Fitting a helical minibinder to signal peptidase I

An oily protein surface flanked by positive charges poses a chemical problem: a binder must cover the nonpolar side chains without stranding charged groups away from water. The site here, on signal peptidase I from Alicyclobacillus fastidiosus, is such a surface, mostly helical and rich in aromatic rings. All structures and binding judgments below come from computation, not experiment.

Target sequence: MQYSADSVELLRLRIRQQGWIEIPSSGTSMYPLITEGNLCRFHPAIPGQIKEGDIILFSTAQGRLLGHRVFKMSRQNGQFEYLCKGDTNRFPDDPVTETQIVGRLFIVRKRWCSLRTDGFIGRFWTKLMVLFPTGGLWIRWCLNRRSTLLTKIRGSMRHFP

Starting binder, 63 residues folded into two helices: EEEEEEEEEEEEKKAYLLELRIIFAFIIEEAKAKGMSEEAIKELKEQMDKFIKIIEAEMKASQ

Each design mutates the incumbent, the best binder so far, and is compared with it. Mutations are always in the binder, and residues of the other chain are marked as the target's.

Design 1. The mutation p.Glu7Lys reverses a charge early in the first helix, where Glu7 has no steady target contact. The ranking is essentially unchanged, and the starting binder remains the incumbent. Lysine finds no partner either, so the charge here probably matters little.

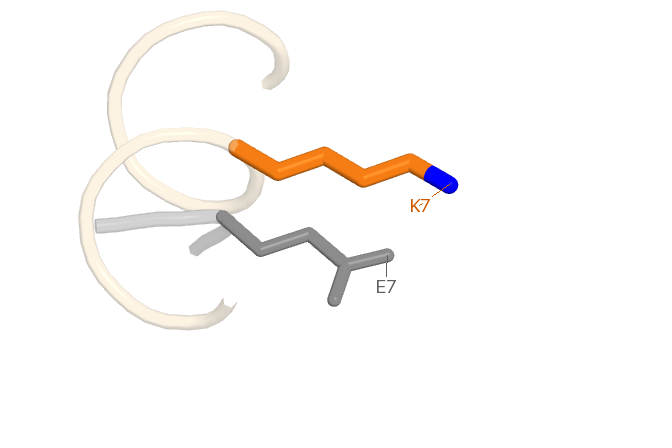
The site of p.Glu7Lys, with no target residue near enough to draw; close-ups show old side chains in gray, new ones in orange and target residues in blue. Only one of the repeated predictions is pictured each time, with dashes for its possible hydrogen bonds; only those that persist from model to model count as bonds in the text.

Design 2. In p.Leu20Gly + p.Glu58Gln, the leucine being replaced rests on target Pro32, and the glutamate, in the second helix, on target Cys113. The pair ranks level with the incumbent and is set aside. Gln58 keeps its contact while Gly20 has none, suggesting that Leu20's packing is dispensable, unless the two changes offset each other.

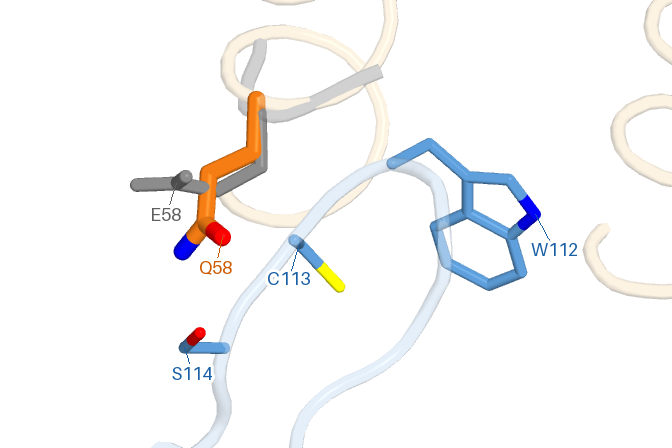
Mutation p.Glu58Gln beside target Trp112, Cys113 and Ser114.

Design 3. Next comes p.Ala15Asp + p.Ile55Phe. Ala15 has no steady partner, and Ile55 lies against target Ile121. Predicted stability stays about the same, as does the incumbent. Asp15 grazes target Leu150, while Phe55 keeps Ile121 and also reaches target Lys110, Cys113 and Leu115. There seems to be room for a ring, but wider contact need not improve a design.

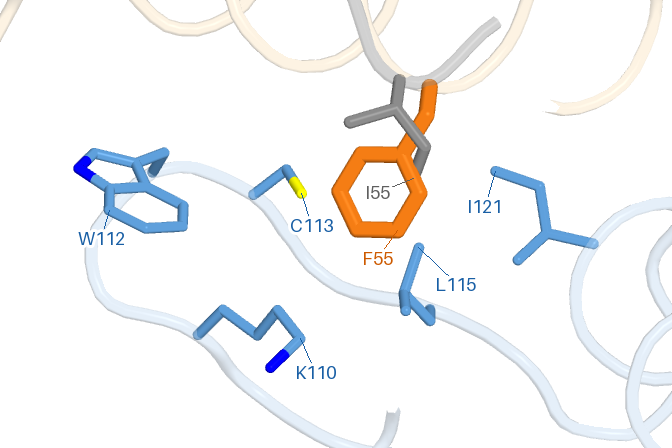
Mutation p.Ile55Phe among target Lys110, Trp112, Cys113, Leu115 and Ile121.

Design 4. The pair p.Glu30Leu + p.Ile55Lys replaces a glutamate that touches target Phe132 and hydrogen-bonds to target Thr134, along with the isoleucine on target Ile121. It is predicted to destabilize the complex severely and is discarded. The binder has no reliable placement, so new contacts cannot be read. Leucine cannot make the side-chain hydrogen bond, and lysine would bring charge into an oily patch; either could be responsible.

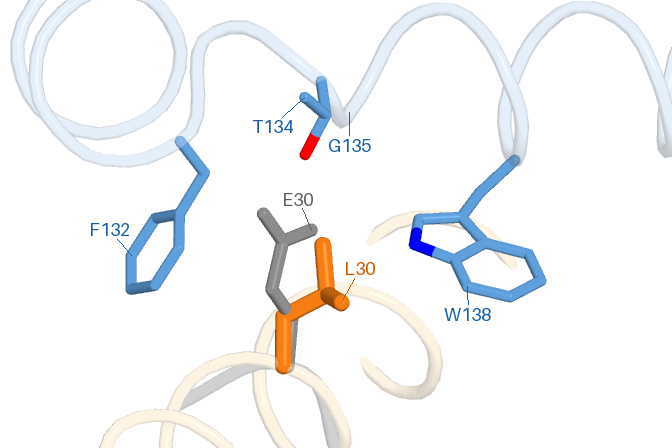
Mutation p.Glu30Leu, overlaid on the earlier design's pose, near target Phe132, Thr134, Gly135 and Trp138.

Design 5. With p.Lys14Arg + p.Glu58Leu, the mutations fall on a lysine with no steady partner and the glutamate on target Cys113. This design ranks better and becomes the incumbent. Arg14 still makes no steady contact, but Leu58 packs against both Cys113 and target Trp112, which the binder's Ile55 now touches too. A nonpolar side chain plausibly suits the tryptophan ring better than glutamate or glutamine, though the two mutations are not tested separately.

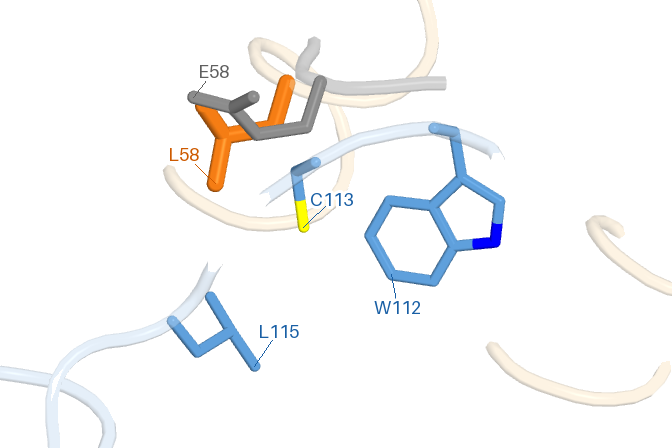
Mutation p.Glu58Leu beside target Trp112, Cys113 and Leu115.

Design 6. Ile23 nestles among target Pro32, Trp125 and Ile139, and p.Ile23Gly removes its side chain. The result ranks worse and is dropped. Gly23 only brushes Ile139. The likely costs are an unfilled hydrophobic space and glycine's flexibility, which tends to loosen a helix.

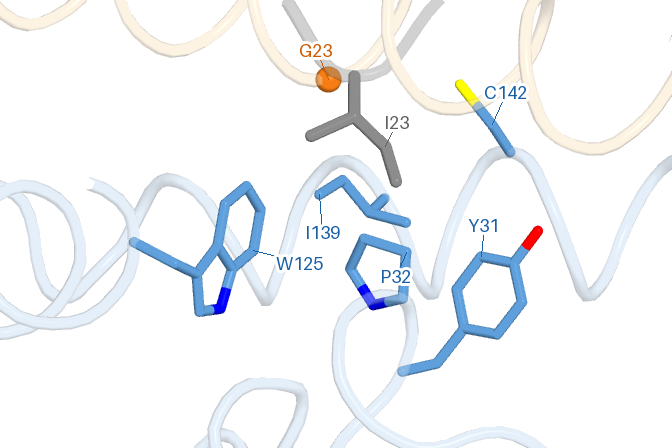
Mutation p.Ile23Gly among target Tyr31, Pro32, Trp125, Ile139 and Cys142.

Design 7. Both residues replaced in p.Gln47Glu + p.Met48Tyr lean on target Phe124. Together the mutations are predicted to destabilize the complex, so the incumbent stands. Each new residue still touches Phe124, and Glu47 forms a salt bridge with target Lys127, but the binder's Phe24 loses target Trp125. A rigid tyrosine may disturb packing that flexible methionine accommodates, although this design alone cannot assign blame.

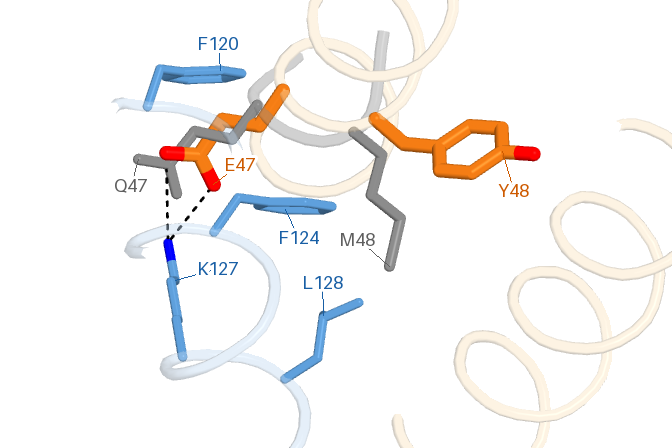
Mutations p.Gln47Glu + p.Met48Tyr facing target Phe120, Phe124, Lys127 and Leu128.

Design 8. The mutation p.Lys50Phe puts a ring in place of a lysine lying against target Phe120. The ranking holds steady, and lysine stays. Phe50 touches the same partner; perhaps lysine's hydrocarbon stem already supplies the useful packing.

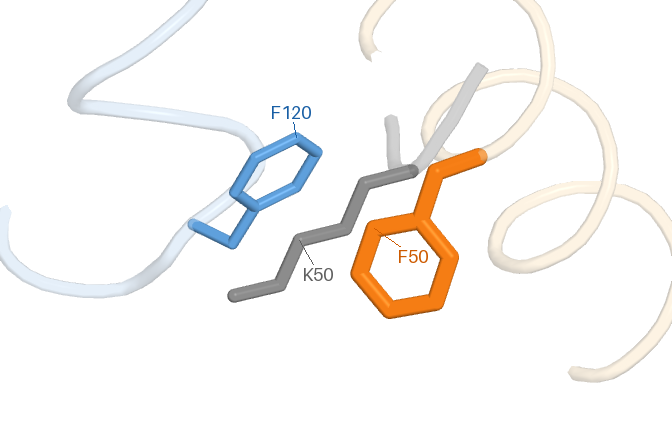
Mutation p.Lys50Phe next to target Phe120.

Design 9. Two side chains shrink in p.Phe26Leu + p.Glu30Asp. Phe26 lies on target Trp138 and Trp141, and Glu30 contacts target Phe132 and Thr134. The design ties with the incumbent and is not kept. Leu26 retains both tryptophans, while Asp30 trades Phe132 for Trp138 and still hydrogen-bonds to Thr134. Preserving each position's chemical character may explain the tolerance.

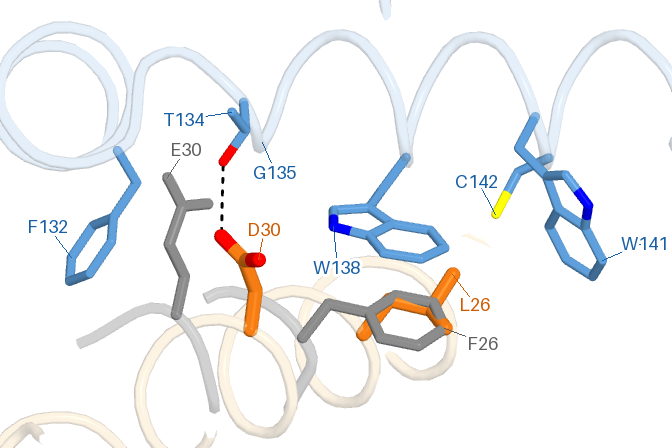
Mutations p.Phe26Leu + p.Glu30Asp near target Phe132, Thr134, Trp138 and Trp141.

Design 10. In p.Tyr16Asp + p.Met59Ala, both original residues pack against target Trp112, and Tyr16 also rests on target Pro32 and hydrogen-bonds to its backbone. This pair ranks far worse and is rejected. Asp16 instead makes a hydrogen bond to target Tyr31 and a salt bridge to target Arg146, while Ala59 scarcely reaches Trp112. The new polar contacts apparently cannot repay the lost packing, though each mutation's share is unknown.

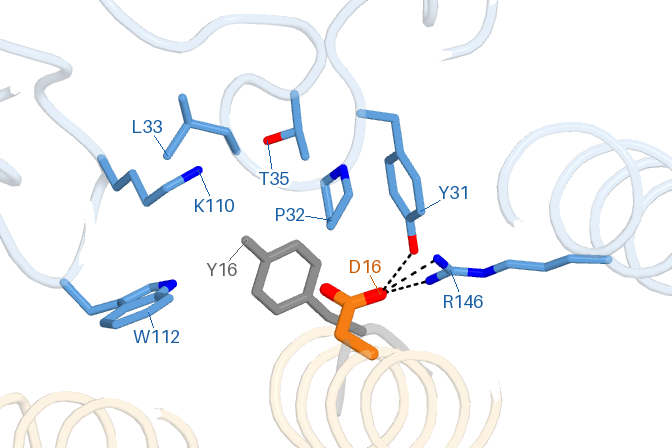
Mutation p.Tyr16Asp with target Tyr31, Pro32, Trp112 and Arg146 among its neighbors.

Design 11. Glu8 only skims target Arg154, and p.Glu8Gln neutralizes it. No real change in stability is predicted, so the incumbent continues. Gln8 is just as marginal, and a salt bridge from the binder's Glu12 to Arg154 disappears. These peripheral charges probably contribute little.

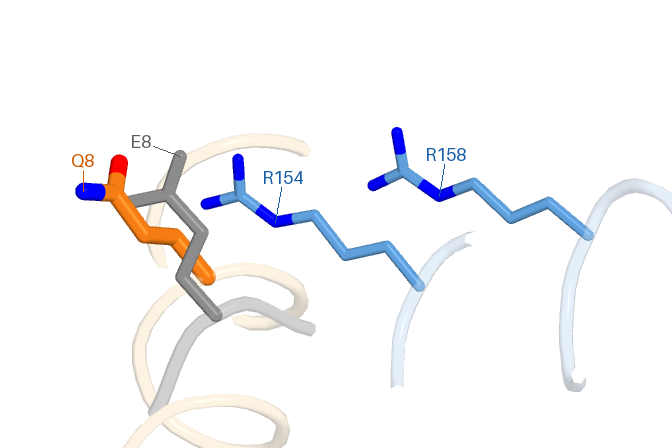
Mutation p.Glu8Gln near target Arg154 and Arg158.

Design 12. Here p.Gln47Glu appears alone, replacing the glutamine on target Phe124. It ranks about the same and is not adopted. Glu47 keeps Phe124 and again pairs with target Lys127, a bridge that may barely repay the cost of pulling two charges from water. The decline in design 7 therefore points to p.Met48Tyr, alone or in combination.

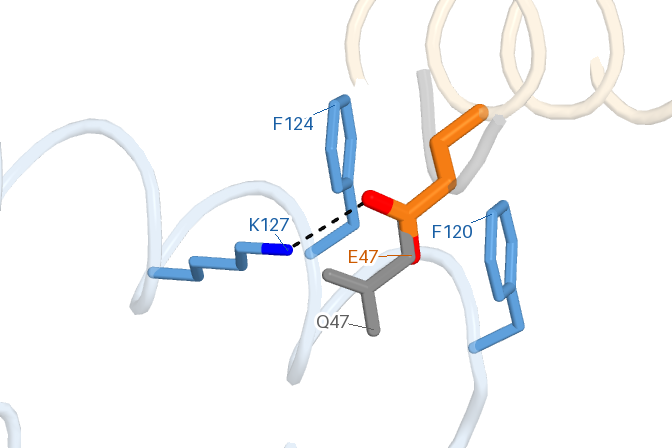
Mutation p.Gln47Glu facing target Phe120, Phe124 and Lys127.

Design 13. The pair p.Glu9Trp + p.Met59Val changes a glutamate salt-bridged to target Arg111 and the methionine on target Trp112. Neither gain nor loss emerges, leaving the incumbent in place. Trp9 lies against both target residues, and Val59 maintains contact with Trp112. New packing may compensate for the bridge, and a smaller nonpolar residue seems adequate at 59.

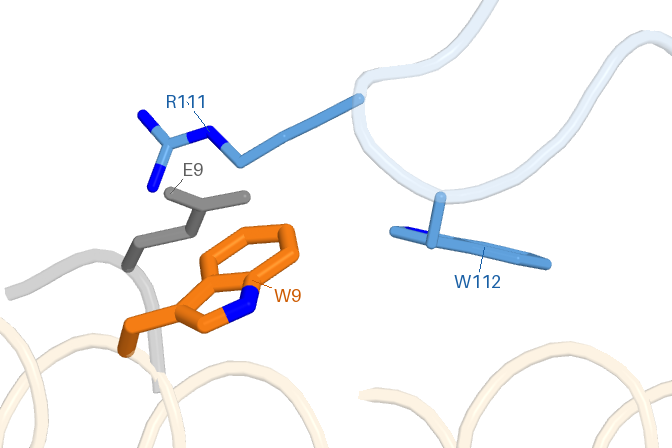
Mutation p.Glu9Trp beside target Arg111 and Trp112.

Design 14. With p.Phe26Trp, the ring on target Trp138 and Trp141 grows. The predicted complex is about as stable as before, and phenylalanine stays. Trp26 keeps both partners and adds target Cys142. Since leucine also serves, the position appears undemanding about the size of its hydrophobic side chain.

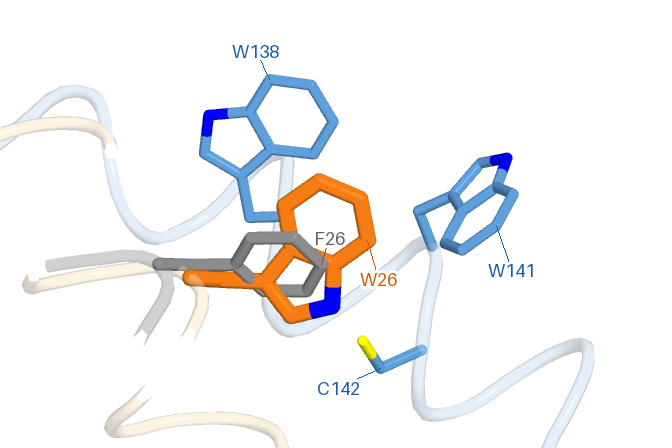
Mutation p.Phe26Trp against target Trp138, Trp141 and Cys142.

Design 15. In p.Ile27Tyr + p.Ala31Lys, both original residues touch target Phe132, and Ile27 also meets target Leu128. The design ranks worse and goes no further. Tyr27 keeps its partners, adds target Met129 and Gly135, and hydrogen-bonds to the Phe132 backbone. Lys31 stays on Phe132, but the binder's Glu30 loses that contact. These added contacts do not explain the decline; crowding or lysine's charge beside the ring might.

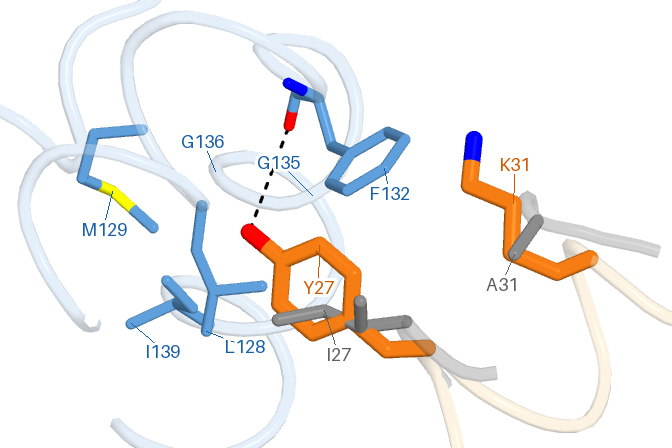
Mutations p.Ile27Tyr + p.Ala31Lys around target Leu128, Met129, Phe132 and Gly135.

Design 16. The mutation p.Ala15Val enlarges an alanine that, in the incumbent, just brushes target Leu150. It is predicted to stabilize the complex and is carried forward as the new incumbent. Val15 packs against target Arg146, probably covering the nonpolar stem of that side chain, a contact that neither alanine nor the aspartate of design 3 makes.

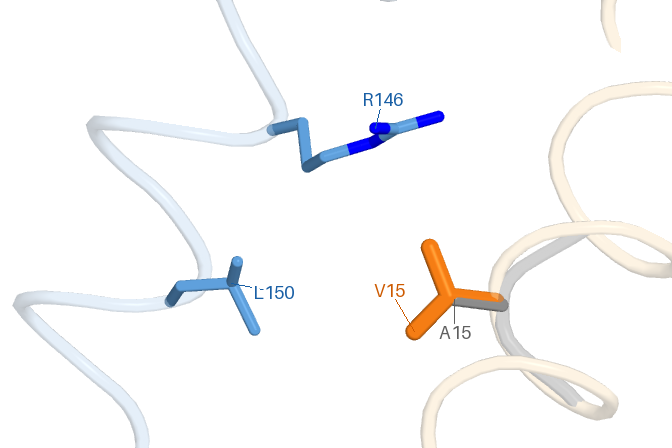
Mutation p.Ala15Val near target Arg146 and Leu150.

Design 17. Glu12 now lacks a steady partner and Lys50 rests on target Phe120 when p.Glu12Arg + p.Lys50Ile replaces them. The ranking barely moves, and neither mutation is retained. Arg12 sits near the like charge of target Arg111, a repulsion that water may soften. Ile50 keeps Phe120, consistent with a position that accepts varied side chains.

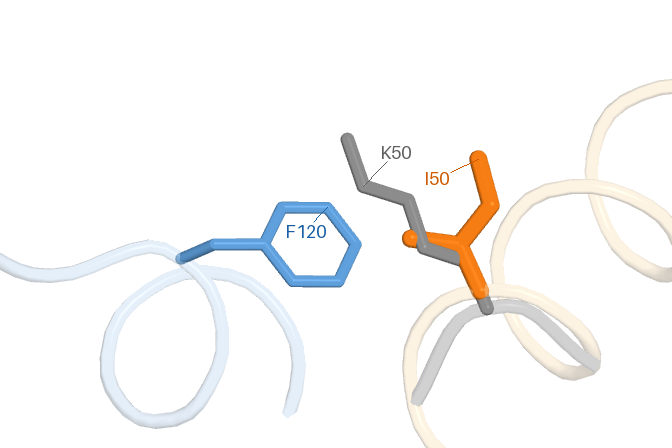
Mutation p.Lys50Ile next to target Phe120.

Design 18. The mutation p.Glu9Leu replaces a glutamate that now only grazes target Arg111. It ranks on a par with the incumbent, which stays. Leu9 packs against the arginine, but as with tryptophan, nonpolar contact at this edge seems to add little.

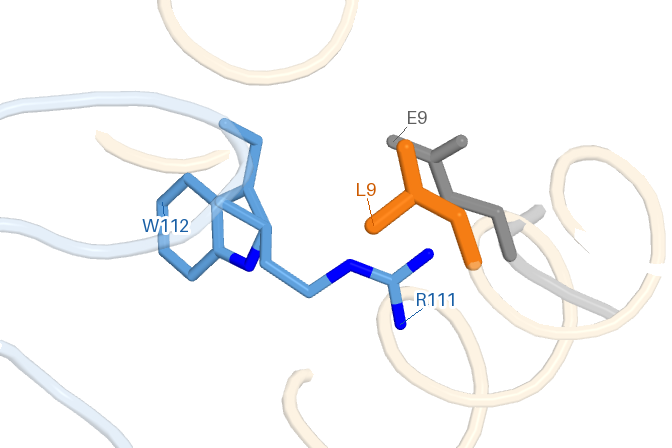
Mutation p.Glu9Leu beside target Arg111 and Trp112.

Design 19. In the incumbent, Gln47 touches target Phe124 and hydrogen-bonds to target Lys127; p.Gln47Leu makes it nonpolar. Predicted stability is much the same, and glutamine remains. Leu47 gives up the hydrogen bond and packs on target Phe120 as well as Phe124. Contact with Phe124, shared by all the residues tried here, may matter more than polarity.

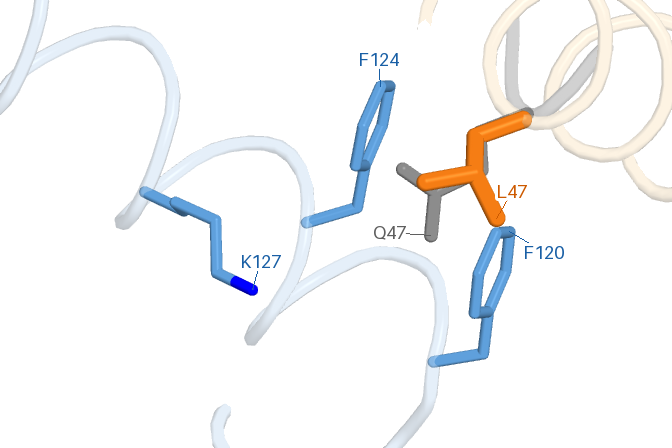
Mutation p.Gln47Leu facing target Phe120, Phe124 and Lys127.

The best binder overall is design 16, which carries p.Lys14Arg + p.Ala15Val + p.Glu58Leu. It ranks better than the start, and its interface is predicted with confidence.

Final sequence: EEEEEEEEEEEEKRVYLLELRIIFAFIIEEAKAKGMSEEAIKELKEQMDKFIKIIEALMKASQ

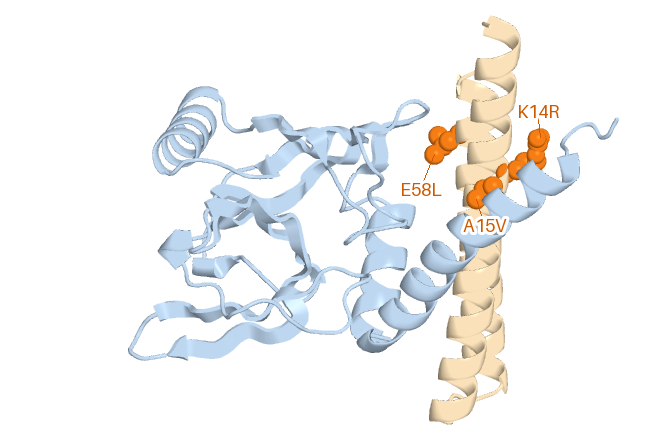
The whole final complex, with the target in pale blue, the binder in pale orange and side chains that differ from the start as orange spheres.

For this target, the predictions favor a continuous nonpolar face with modest additions at its edges: valine at binder position 15 against target Arg146 and, less certainly because it arrives with Arg14, leucine at 58 against target Trp112 and Cys113. In the center they favor a hydrophobic side chain at 23. Paired mutations also suggest keeping Tyr16 by target Pro32 and Trp112, compact Ile27 and Ala31 by target Phe132, a hydrogen-bonding acid at 30, flexible Met48, and nonpolar residues at 55 and 59. The binder's Phe24 and Phe51 meet target Trp125 and its neighbors, and its Glu19 pairs with target Arg146, but their importance is untested.

Binder positions 7, 8, 9, 12, 47 and 50 look permissive, and 26 accepts hydrophobic residues of several sizes. The predictions argue against stripping away central packing, forcing large or charged side chains into the oily patches, and assuming that an extra salt bridge or a bigger ring will improve binding.